# Nanobody design against a bacterial mannose-6-phosphate isomerase

The target is a bacterial mannose-6-phosphate isomerase of the cupin superfamily.

Target sequence: MSEAVVSPVQRVRTVPKPWGHEEIFALVEGRFCGKTLHVKAGHSLSLQYHEVKEEVIAVQSGNALVEVGPDATALTELRLGPGDSLHLPPGMVHRVTAIDDLVLLEASTTELDDVVRLEDRYGREGTSAP

Starting nanobody, numbered sequentially along the chain: QVQLQESGGGLEQPGGSLRLSCATSGVNITINRVGWYRQAPGKQRELVATFFKLGRTNYADFVEGRFTISRDNAKNTVYLQMNGLRPEDTAVYYCHAIAKPRGREYYNEYWGQGTQVTVSS

Predicted complex (target, then binder):
């Protein structure tokens, strides 16, 4: 590389959600994505899995209840606090519930539209949007 | 309505083979994955193999390369080829699908009735 060009400084992209918001602070298409998720106390993310997207979530602040398993009838409950990290491979069904105000870090591959949302008894009917 | 019909179970000797079939029926459905679970008496149901919409497959560790999941889109059928059968493979095998009828917002899970596989000891 004879002359390196400094990349333009970008603003972090904020995406509003029924449970709070997310900030996409890194996106290099085809390589990696980094997000911070701000989840209001008592709110849950969708019950979902990814067909190809692989991710790791970590708690920066607050406490999360994470349901995780091969399908919605066989979920295990995990409690994650600051400094805890959980690998969510493709196909793994999961749901994150904020026990208190929660900040999650997410590192993932870049398949941002790869979400399979499952219908559940707690989902969009009761917890996600005031 | 999405319906799953398993077939192909039966009695086999150790080292033998069986091919299970799961036919999926329903009007204007999107299938994101079809897989096989099994449940032996007194045990929890466990994942055996999964075939995802884009062709990726996953297998439980206990499969040890003996089983192969495949899909025939023309017949809306997913197969589990089971080779090298062992007595511990004795179980009811259930087809499982994650699918969404057209016009729906969310995917749902569907289960077949199950097919018995028995491997003599």
């Amino acid at each position: 590389m004879s002359e390196a060009v400094v990349s333009p400084v970008q603003r972090v992209r904020t995406v509003p959600k029924p449970w709070g918001h997310e900030e996409i602070f890194a996106l290099v298409e085809g390589r990696f994505c980094g997000k911070t998720l701000h989840v209001k106390a008592g709110h849950s993310l969708s019950l979902q899995y990814h067909e190809v997207k692989e991710e790791v979530i970590a708690v920066q602040s607050g406490n999360a209840l994470v349901e995780v398993g091969p399908d919605a009838t066989a979920l295990t409950e995990l409690r994650l606090g600051p400094g805890d990290s959980l690998h969510l491979p493709p196909g793994m069904v999961h749901r994150v519930t904020a026990i208190d105000d929660l900040v999650l870090l997410e590192a993932s591959t870049t398949e941002l539209d790869d979400v399979v949302r499952l219908e559940d008894r707690y989902g969009r009917e009761g917890t996600s949007a005031p | 309505q999405v319906q799953l019909q398993e077939s192909g179970g039966g009695l086999e000797q150790p080292g033998g083979s069986l091919r299970l079939s799961c036919a999926t029926s329903g009007v204007n459905i999107t299938i994101n994955r079809v897989g096989w679970y099994r449940q032996a008496p007194g045990k929890q149901r466990e994942l055996v193999a999964t075939f995802f919409k884009l062709g990726r497959t996953n297998y439980a560790d206990f499969v040890e390369g003996r089983f192969t999941i495949s899909r025939d889109n023309a017949k809306n059928t997913v197969y589990l080829q089971m080779n090298g059968l062992r007595p511990e493979d004795t179980a009811v095998y259930y087809c499982h699908a994650i699918a969404k009828p057209r016009g729906r917002e969310y995917y749902n899970e569907y289960w077949g009735q199950g097919t018995q596989v028995t491997v003599s000891s």

All structures here are computer models, and every binding outcome is a prediction drawn from them rather than a measurement.

## CDR1 and CDR2 around target Tyr49 and Glu51

The first mutant combines R33Y in CDR1 with F52I and R56K in CDR2, and scores far below the starting design. Originally, Arg33 lies against target Tyr49 and hydrogen-bonds to the backbone of Pro70 and Gly91. Phe52 touches target Glu51 and Gly91, while Arg56 bonds to the Glu51 backbone and touches Pro90. The mutant has no reliable modeled position, and no single substitution can be blamed.

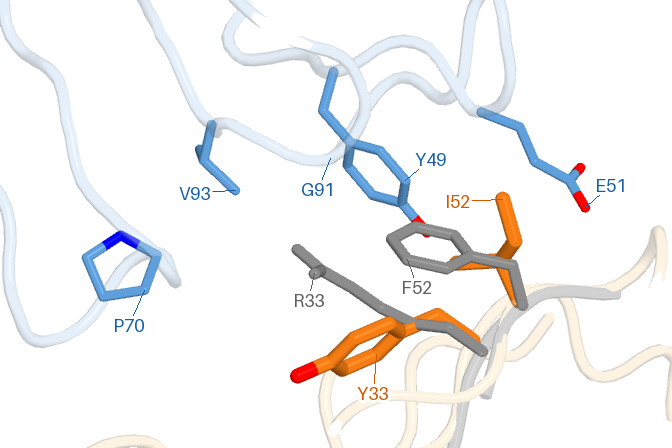
R33Y and F52I, laid onto the starting pose near target Tyr49, Glu51, Pro70 and Gly91, with old side chains gray, new ones orange and target residues blue. Throughout, dashed lines are the polar contacts of just the one model drawn; the text follows the consensus of the predictions, so the two can differ.

With L54V in CDR2, predicted binding is stronger. Valine keeps leucine's backbone hydrogen bond and packing with target Glu51, and also touches Val52. Binder Asn32 and Phe52 gain packing on target Glu51 and Tyr49, respectively, suggesting that the shorter side chain lets the loops settle closer. This mutant becomes the parent, the design on which further substitutions are made.

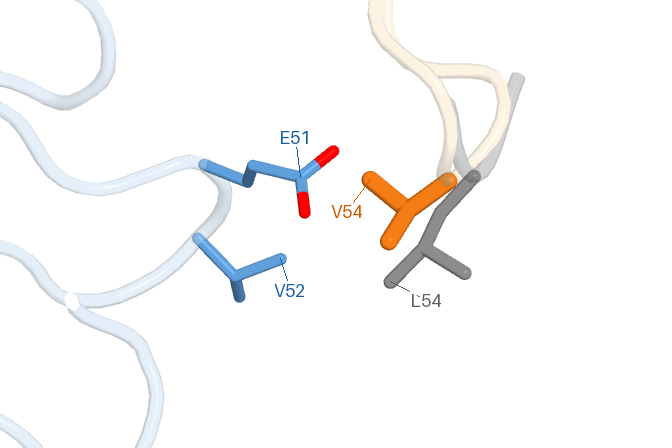
L54V beside target Glu51 and Val52.

## CDR3 along target residues 116 to 119, and the neighboring loops

N32T in CDR1, together with Y107Q and N108D in CDR3, gives a large predicted loss. In the parent, Asn32 hydrogen-bonds to target Tyr49 and Glu51, and Asn108 to Glu119 and Arg121. Tyr107 rests on target Val116 and pairs its backbone with those of Arg117 and Glu119. The mutant cannot be placed confidently. Asp108 might repel target Glu119, but its effect is not isolated.

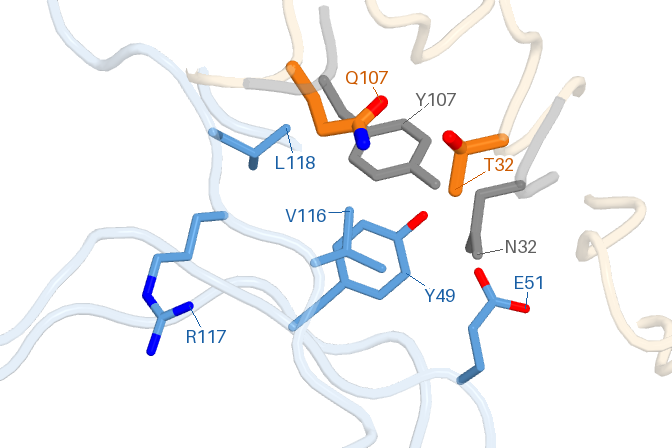
Y107Q and N32T with target Tyr49, Glu51, Val116 and Arg117.

Back in CDR2, V54T is predicted to weaken binding. Threonine holds on to target Glu51, but the Val52 contact disappears, as does the packing that binder Asn32 and Phe52 had gained. Since threonine has roughly valine's shape, with a hydroxyl replacing a methyl, the position seems to prefer a nonpolar group.

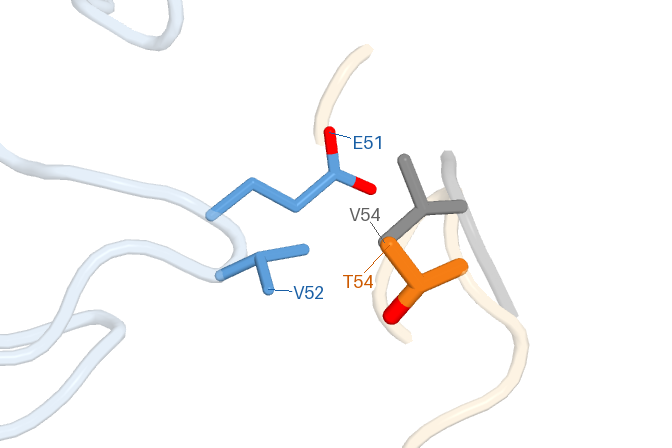
V54T next to target Glu51 and Val52.

The Y107W mutant scores far below the parent. Tryptophan preserves the backbone pairing and the contact with target Val116, and even adds packing on Arg117. The contacts do not explain this result, a reminder that touching more of the target need not help.

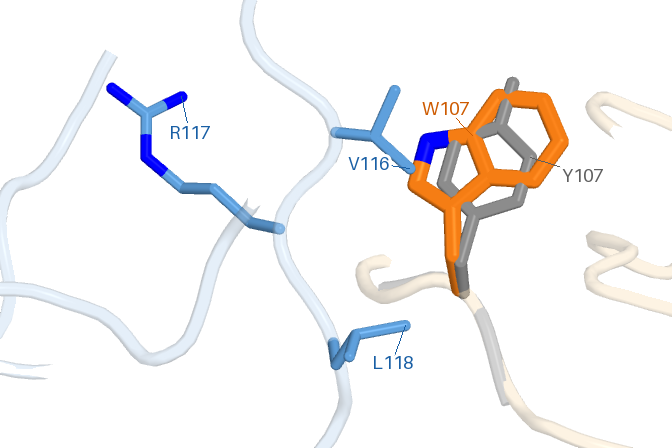
Y107W along target Val116, Arg117 and Leu118.

Y107I is predicted to destabilize the complex greatly. The flat ring on target Val116 gives way to a branched aliphatic side chain, and no dependable pose emerges. Hydrophobicity alone is apparently insufficient here.

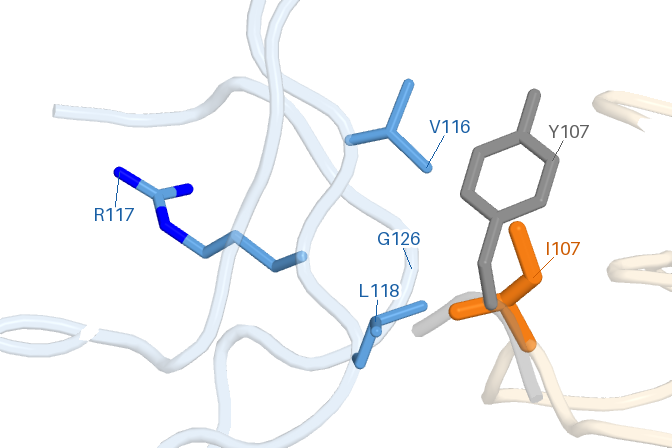
Y107I near target Val116, Arg117, Leu118 and Gly126.

For the CDR2 pair V54I and R56I, predicted binding is much weaker. The binder's placement becomes uncertain. Ile54 adds bulk beside target Glu51 and Val52, and the Ile56 side chain cannot reproduce arginine's hydrogen bond to the Glu51 backbone. Either could contribute.

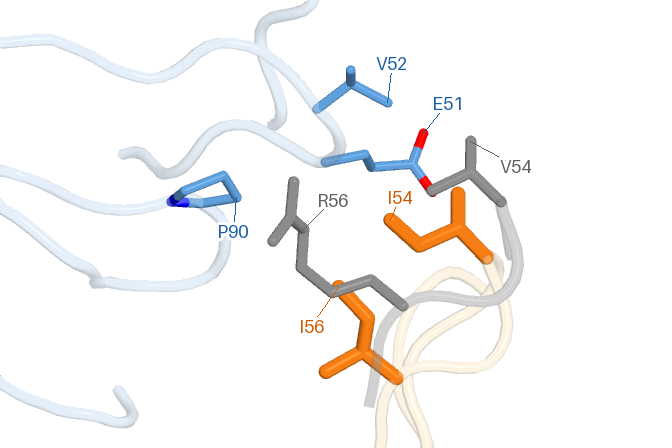
V54I and R56I with target Glu51, Val52 and Pro90.

Y107E brings a large predicted loss. Glutamate offers a charge where tyrosine covers nonpolar target Val116, and the model settles on no convincing arrangement. Taken with tryptophan and isoleucine, this suggests that tyrosine's particular size and shape matter, even though its hydrogen bonds here come from the backbone.

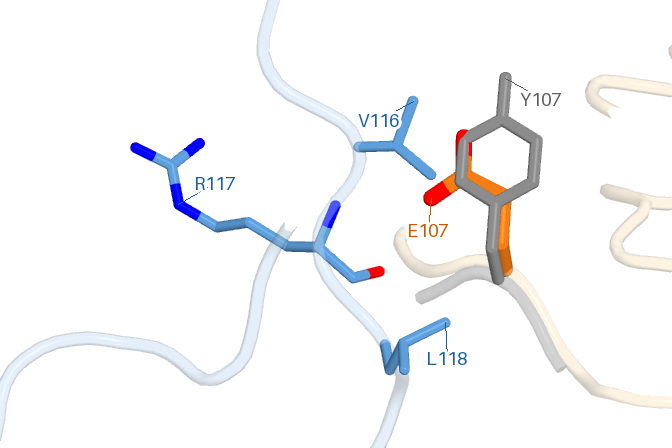
Y107E beside target Val116, Arg117 and Leu118.

## Side chains around target Tyr49

R33K in CDR1 is predicted to weaken binding sharply. Lysine keeps the positive charge, the packing on target Tyr49 and the hydrogen bond to the Pro70 backbone, but loses the bond to Gly91. Arginine's broad guanidinium group probably bridges backbone carbonyls that lysine's single amine cannot span.

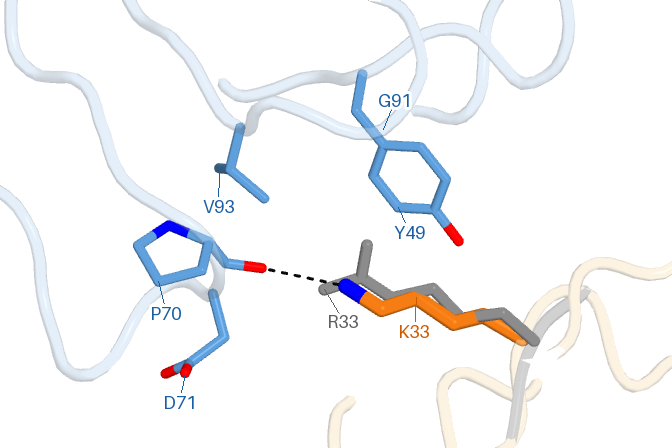
R33K among target Tyr49, Pro70, Asp71 and Gly91.

A mutant with F52G in CDR2 and I98M and Y107N in CDR3 scores far below the parent. Its pose is unresolved. Glycine removes the ring against target Tyr49 and Gly91, methionine reshapes the side chain against Tyr49 and Leu118, and asparagine replaces the ring on Val116. Their effects cannot be separated.

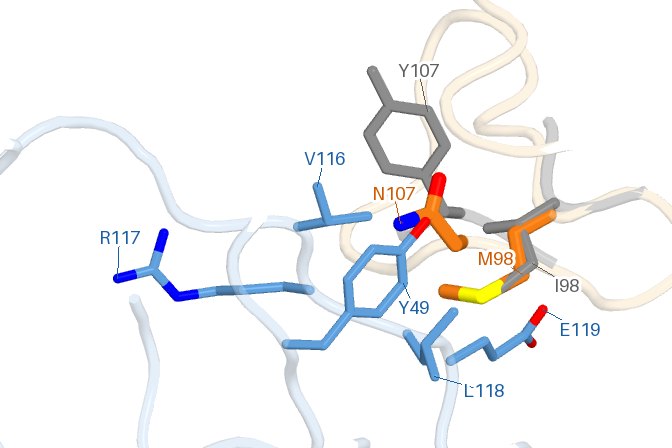
Y107N and I98M, laid onto the parent's pose near target Tyr49, Val116, Leu118 and Glu119.

I98V in CDR3 is predicted to stabilize the complex. Isoleucine touches target Tyr49 and Leu118, whereas valine, shorter by a carbon, touches only Tyr49. The lost contact does not account for the gain, though relief of crowding is plausible. This mutant is the new parent.

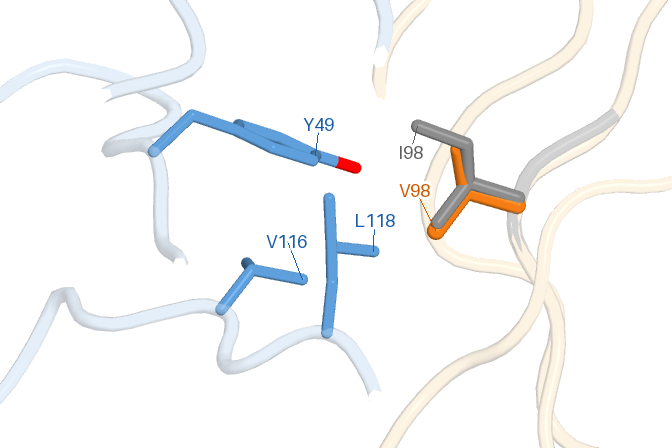
I98V with target Tyr49, Val116 and Leu118.

## Target Glu119 and the loop around Asp71

Together, P101Y and N108S in CDR3 give a predicted gain. Neither proline nor tyrosine at 101 makes a lasting target contact, and Ser108 only grazes target Glu119, to which asparagine was hydrogen-bonded. A change in loop conformation could be responsible, but the contacts offer no explanation and neither substitution is tested alone. Both are carried forward.

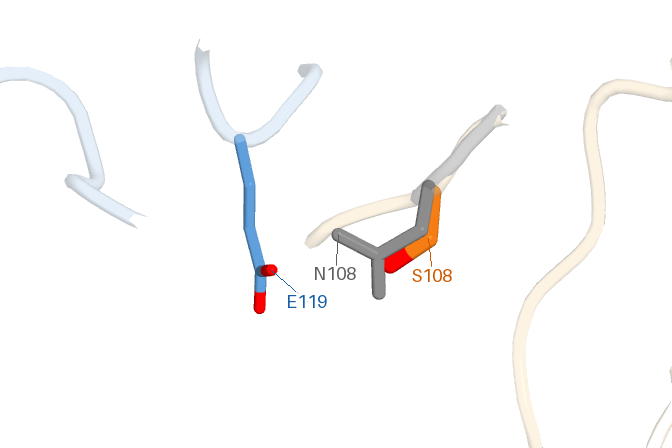
N108S facing target Glu119.

With V54L in CDR2 and E109D in CDR3, predicted binding is far weaker. Glu109 packs against target Asp71 and Ala72 and bonds to the Ala72 backbone, while the shorter aspartate scarcely reaches Ala72. Leu54 retains its contacts with target Glu51, and binder Arg56 gains a bond to the Pro90 backbone. However, binder Asn32, Tyr106 and Trp111 lose packing on target Glu51, Glu125 and Asp71, respectively. Leucine already scored below valine at 54, so aspartate need not bear the whole loss.

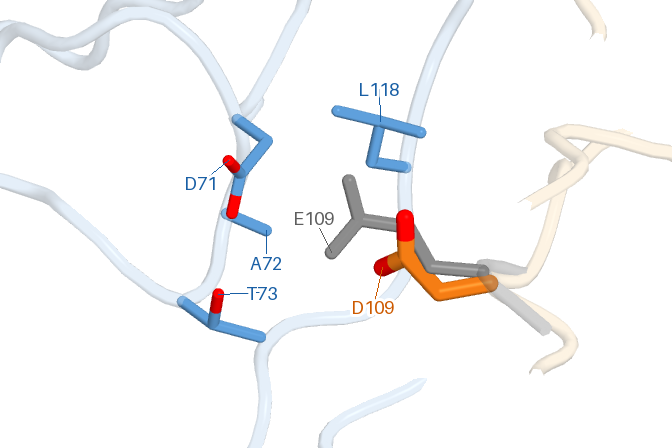
E109D beside target Asp71, Ala72, Thr73 and Leu118.

R33N in CDR1 is predicted to destabilize the complex severely. No trustworthy pose is found. Asparagine can donate hydrogen bonds, but is probably too short to lie along target Tyr49 and reach the Pro70 and Gly91 backbone. As with lysine, arginine's geometry appears hard to replace.

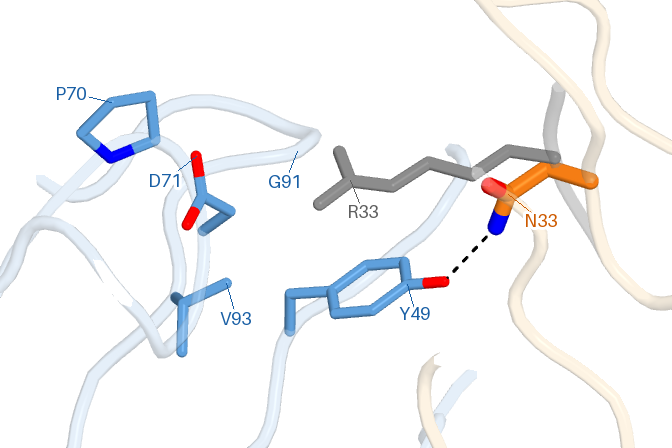
R33N near target Tyr49, Pro70, Asp71 and Gly91.

## The loops flanking target Glu51 and Ala72

K53R in CDR2 leaves predicted binding essentially unchanged. Both residues hydrogen-bond to target Glu51 through their own backbone, which may explain why the exchange matters so little. The parent keeps lysine.

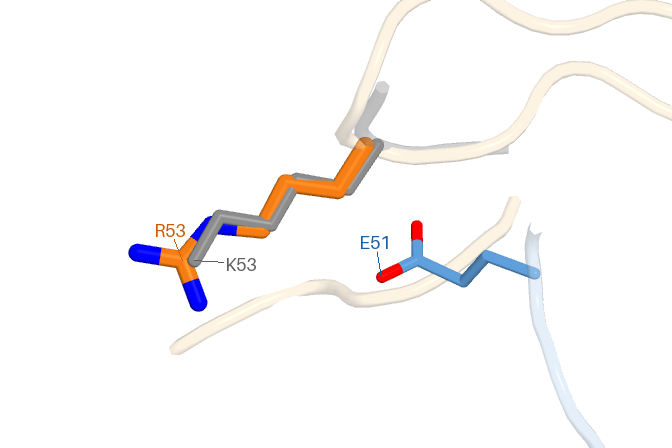
K53R next to target Glu51.

Combining N28G in CDR1 with F52Y and K53R in CDR2 is predicted to strengthen binding. Position 28 has no persistent target contact before or after, and Tyr52 keeps phenylalanine's packing on target Tyr49, Glu51 and Gly91. Arg53 now adds a salt bridge to target Glu51. Since K53R alone forms no such bridge and gives no gain, its companions may help position it or contribute in their own right. All three pass into the new parent.

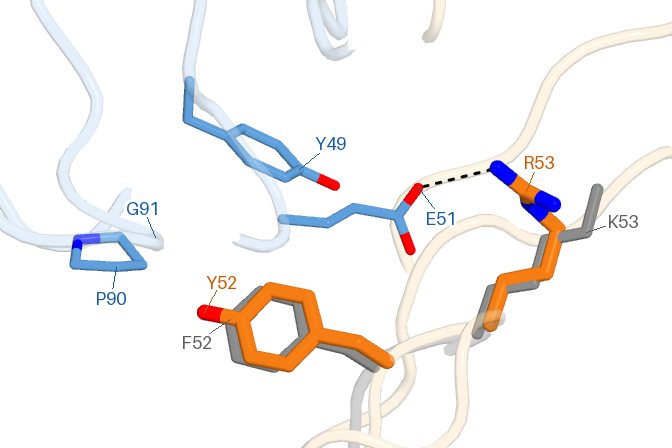
F52Y and K53R with target Tyr49, Glu51, Pro90 and Gly91.

The mutant carrying N32R in CDR1 and E109Y in CDR3 scores far below that parent. Arg32 still touches target Glu51 and Val116, but lacks asparagine's hydrogen bonds to Tyr49 and Glu51. Tyr109 keeps the bond to the target Ala72 backbone and trades packing on Asp71 for Leu118. Binder Arg56 gains contact with target Pro90, but the Arg53 salt bridge and Val98's packing on target Tyr49 disappear. Removing the negative charge near target Asp71 looks attractive, yet any benefit is outweighed in this pair.

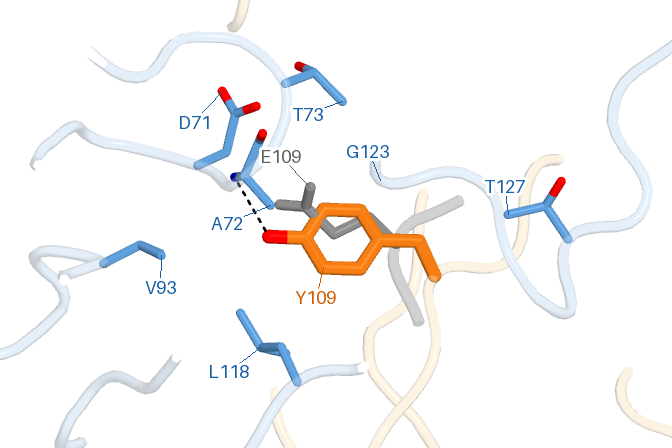
E109Y near target Asp71, Ala72, Thr73 and Leu118.

## What the target asks of a binder

The best design overall carries N28G, F52Y, K53R, L54V, I98V, P101Y and N108S. It scores far above the starting nanobody, and its interface is modeled with confidence.

Final sequence: QVQLQESGGGLEQPGGSLRLSCATSGVGITINRVGWYRQAPGKQRELVATFYRVGRTNYADFVEGRFTISRDNAKNTVYLQMNGLRPEDTAVYYCHAVAKYRGREYYSEYWGQGTQVTVSS

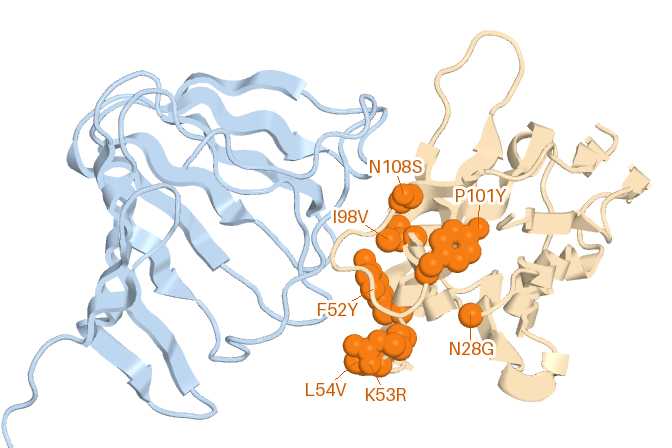
The final complex, with the target pale blue, the binder pale orange and side chains that differ from the start shown as orange spheres.

Around target Tyr49 and Glu51, the predictions favor a compact hydrogen-bonding Asn32, an aromatic ring at binder position 52, and small, nonpolar valines at 54 and 98. Arg33 reaches the target backbone at Pro70 and Gly91, and Arg56 reaches it at Glu51. Position 53 accepts lysine or arginine, with arginine forming a salt bridge in the final design.

Along target residues 116 to 119, the predictions favor Tyr107, with its ring on Val116 and its backbone paired with the target's. Binder Tyr106 packs alongside, Glu105 forms a salt bridge with target Arg117, and Ser108 hydrogen-bonds to target Glu119 in the final model. At target Asp71 and Ala72, Glu109 remains despite the neighboring like charge, supported by framework Tyr37 and Trp111.

The clearest things to avoid are replacing Arg33 or Tyr107, even with similar residues, and putting threonine or leucine at 54. Substitutions at 32, 56 and 109 appear only in combinations with large predicted losses, so caution there rests on weaker evidence.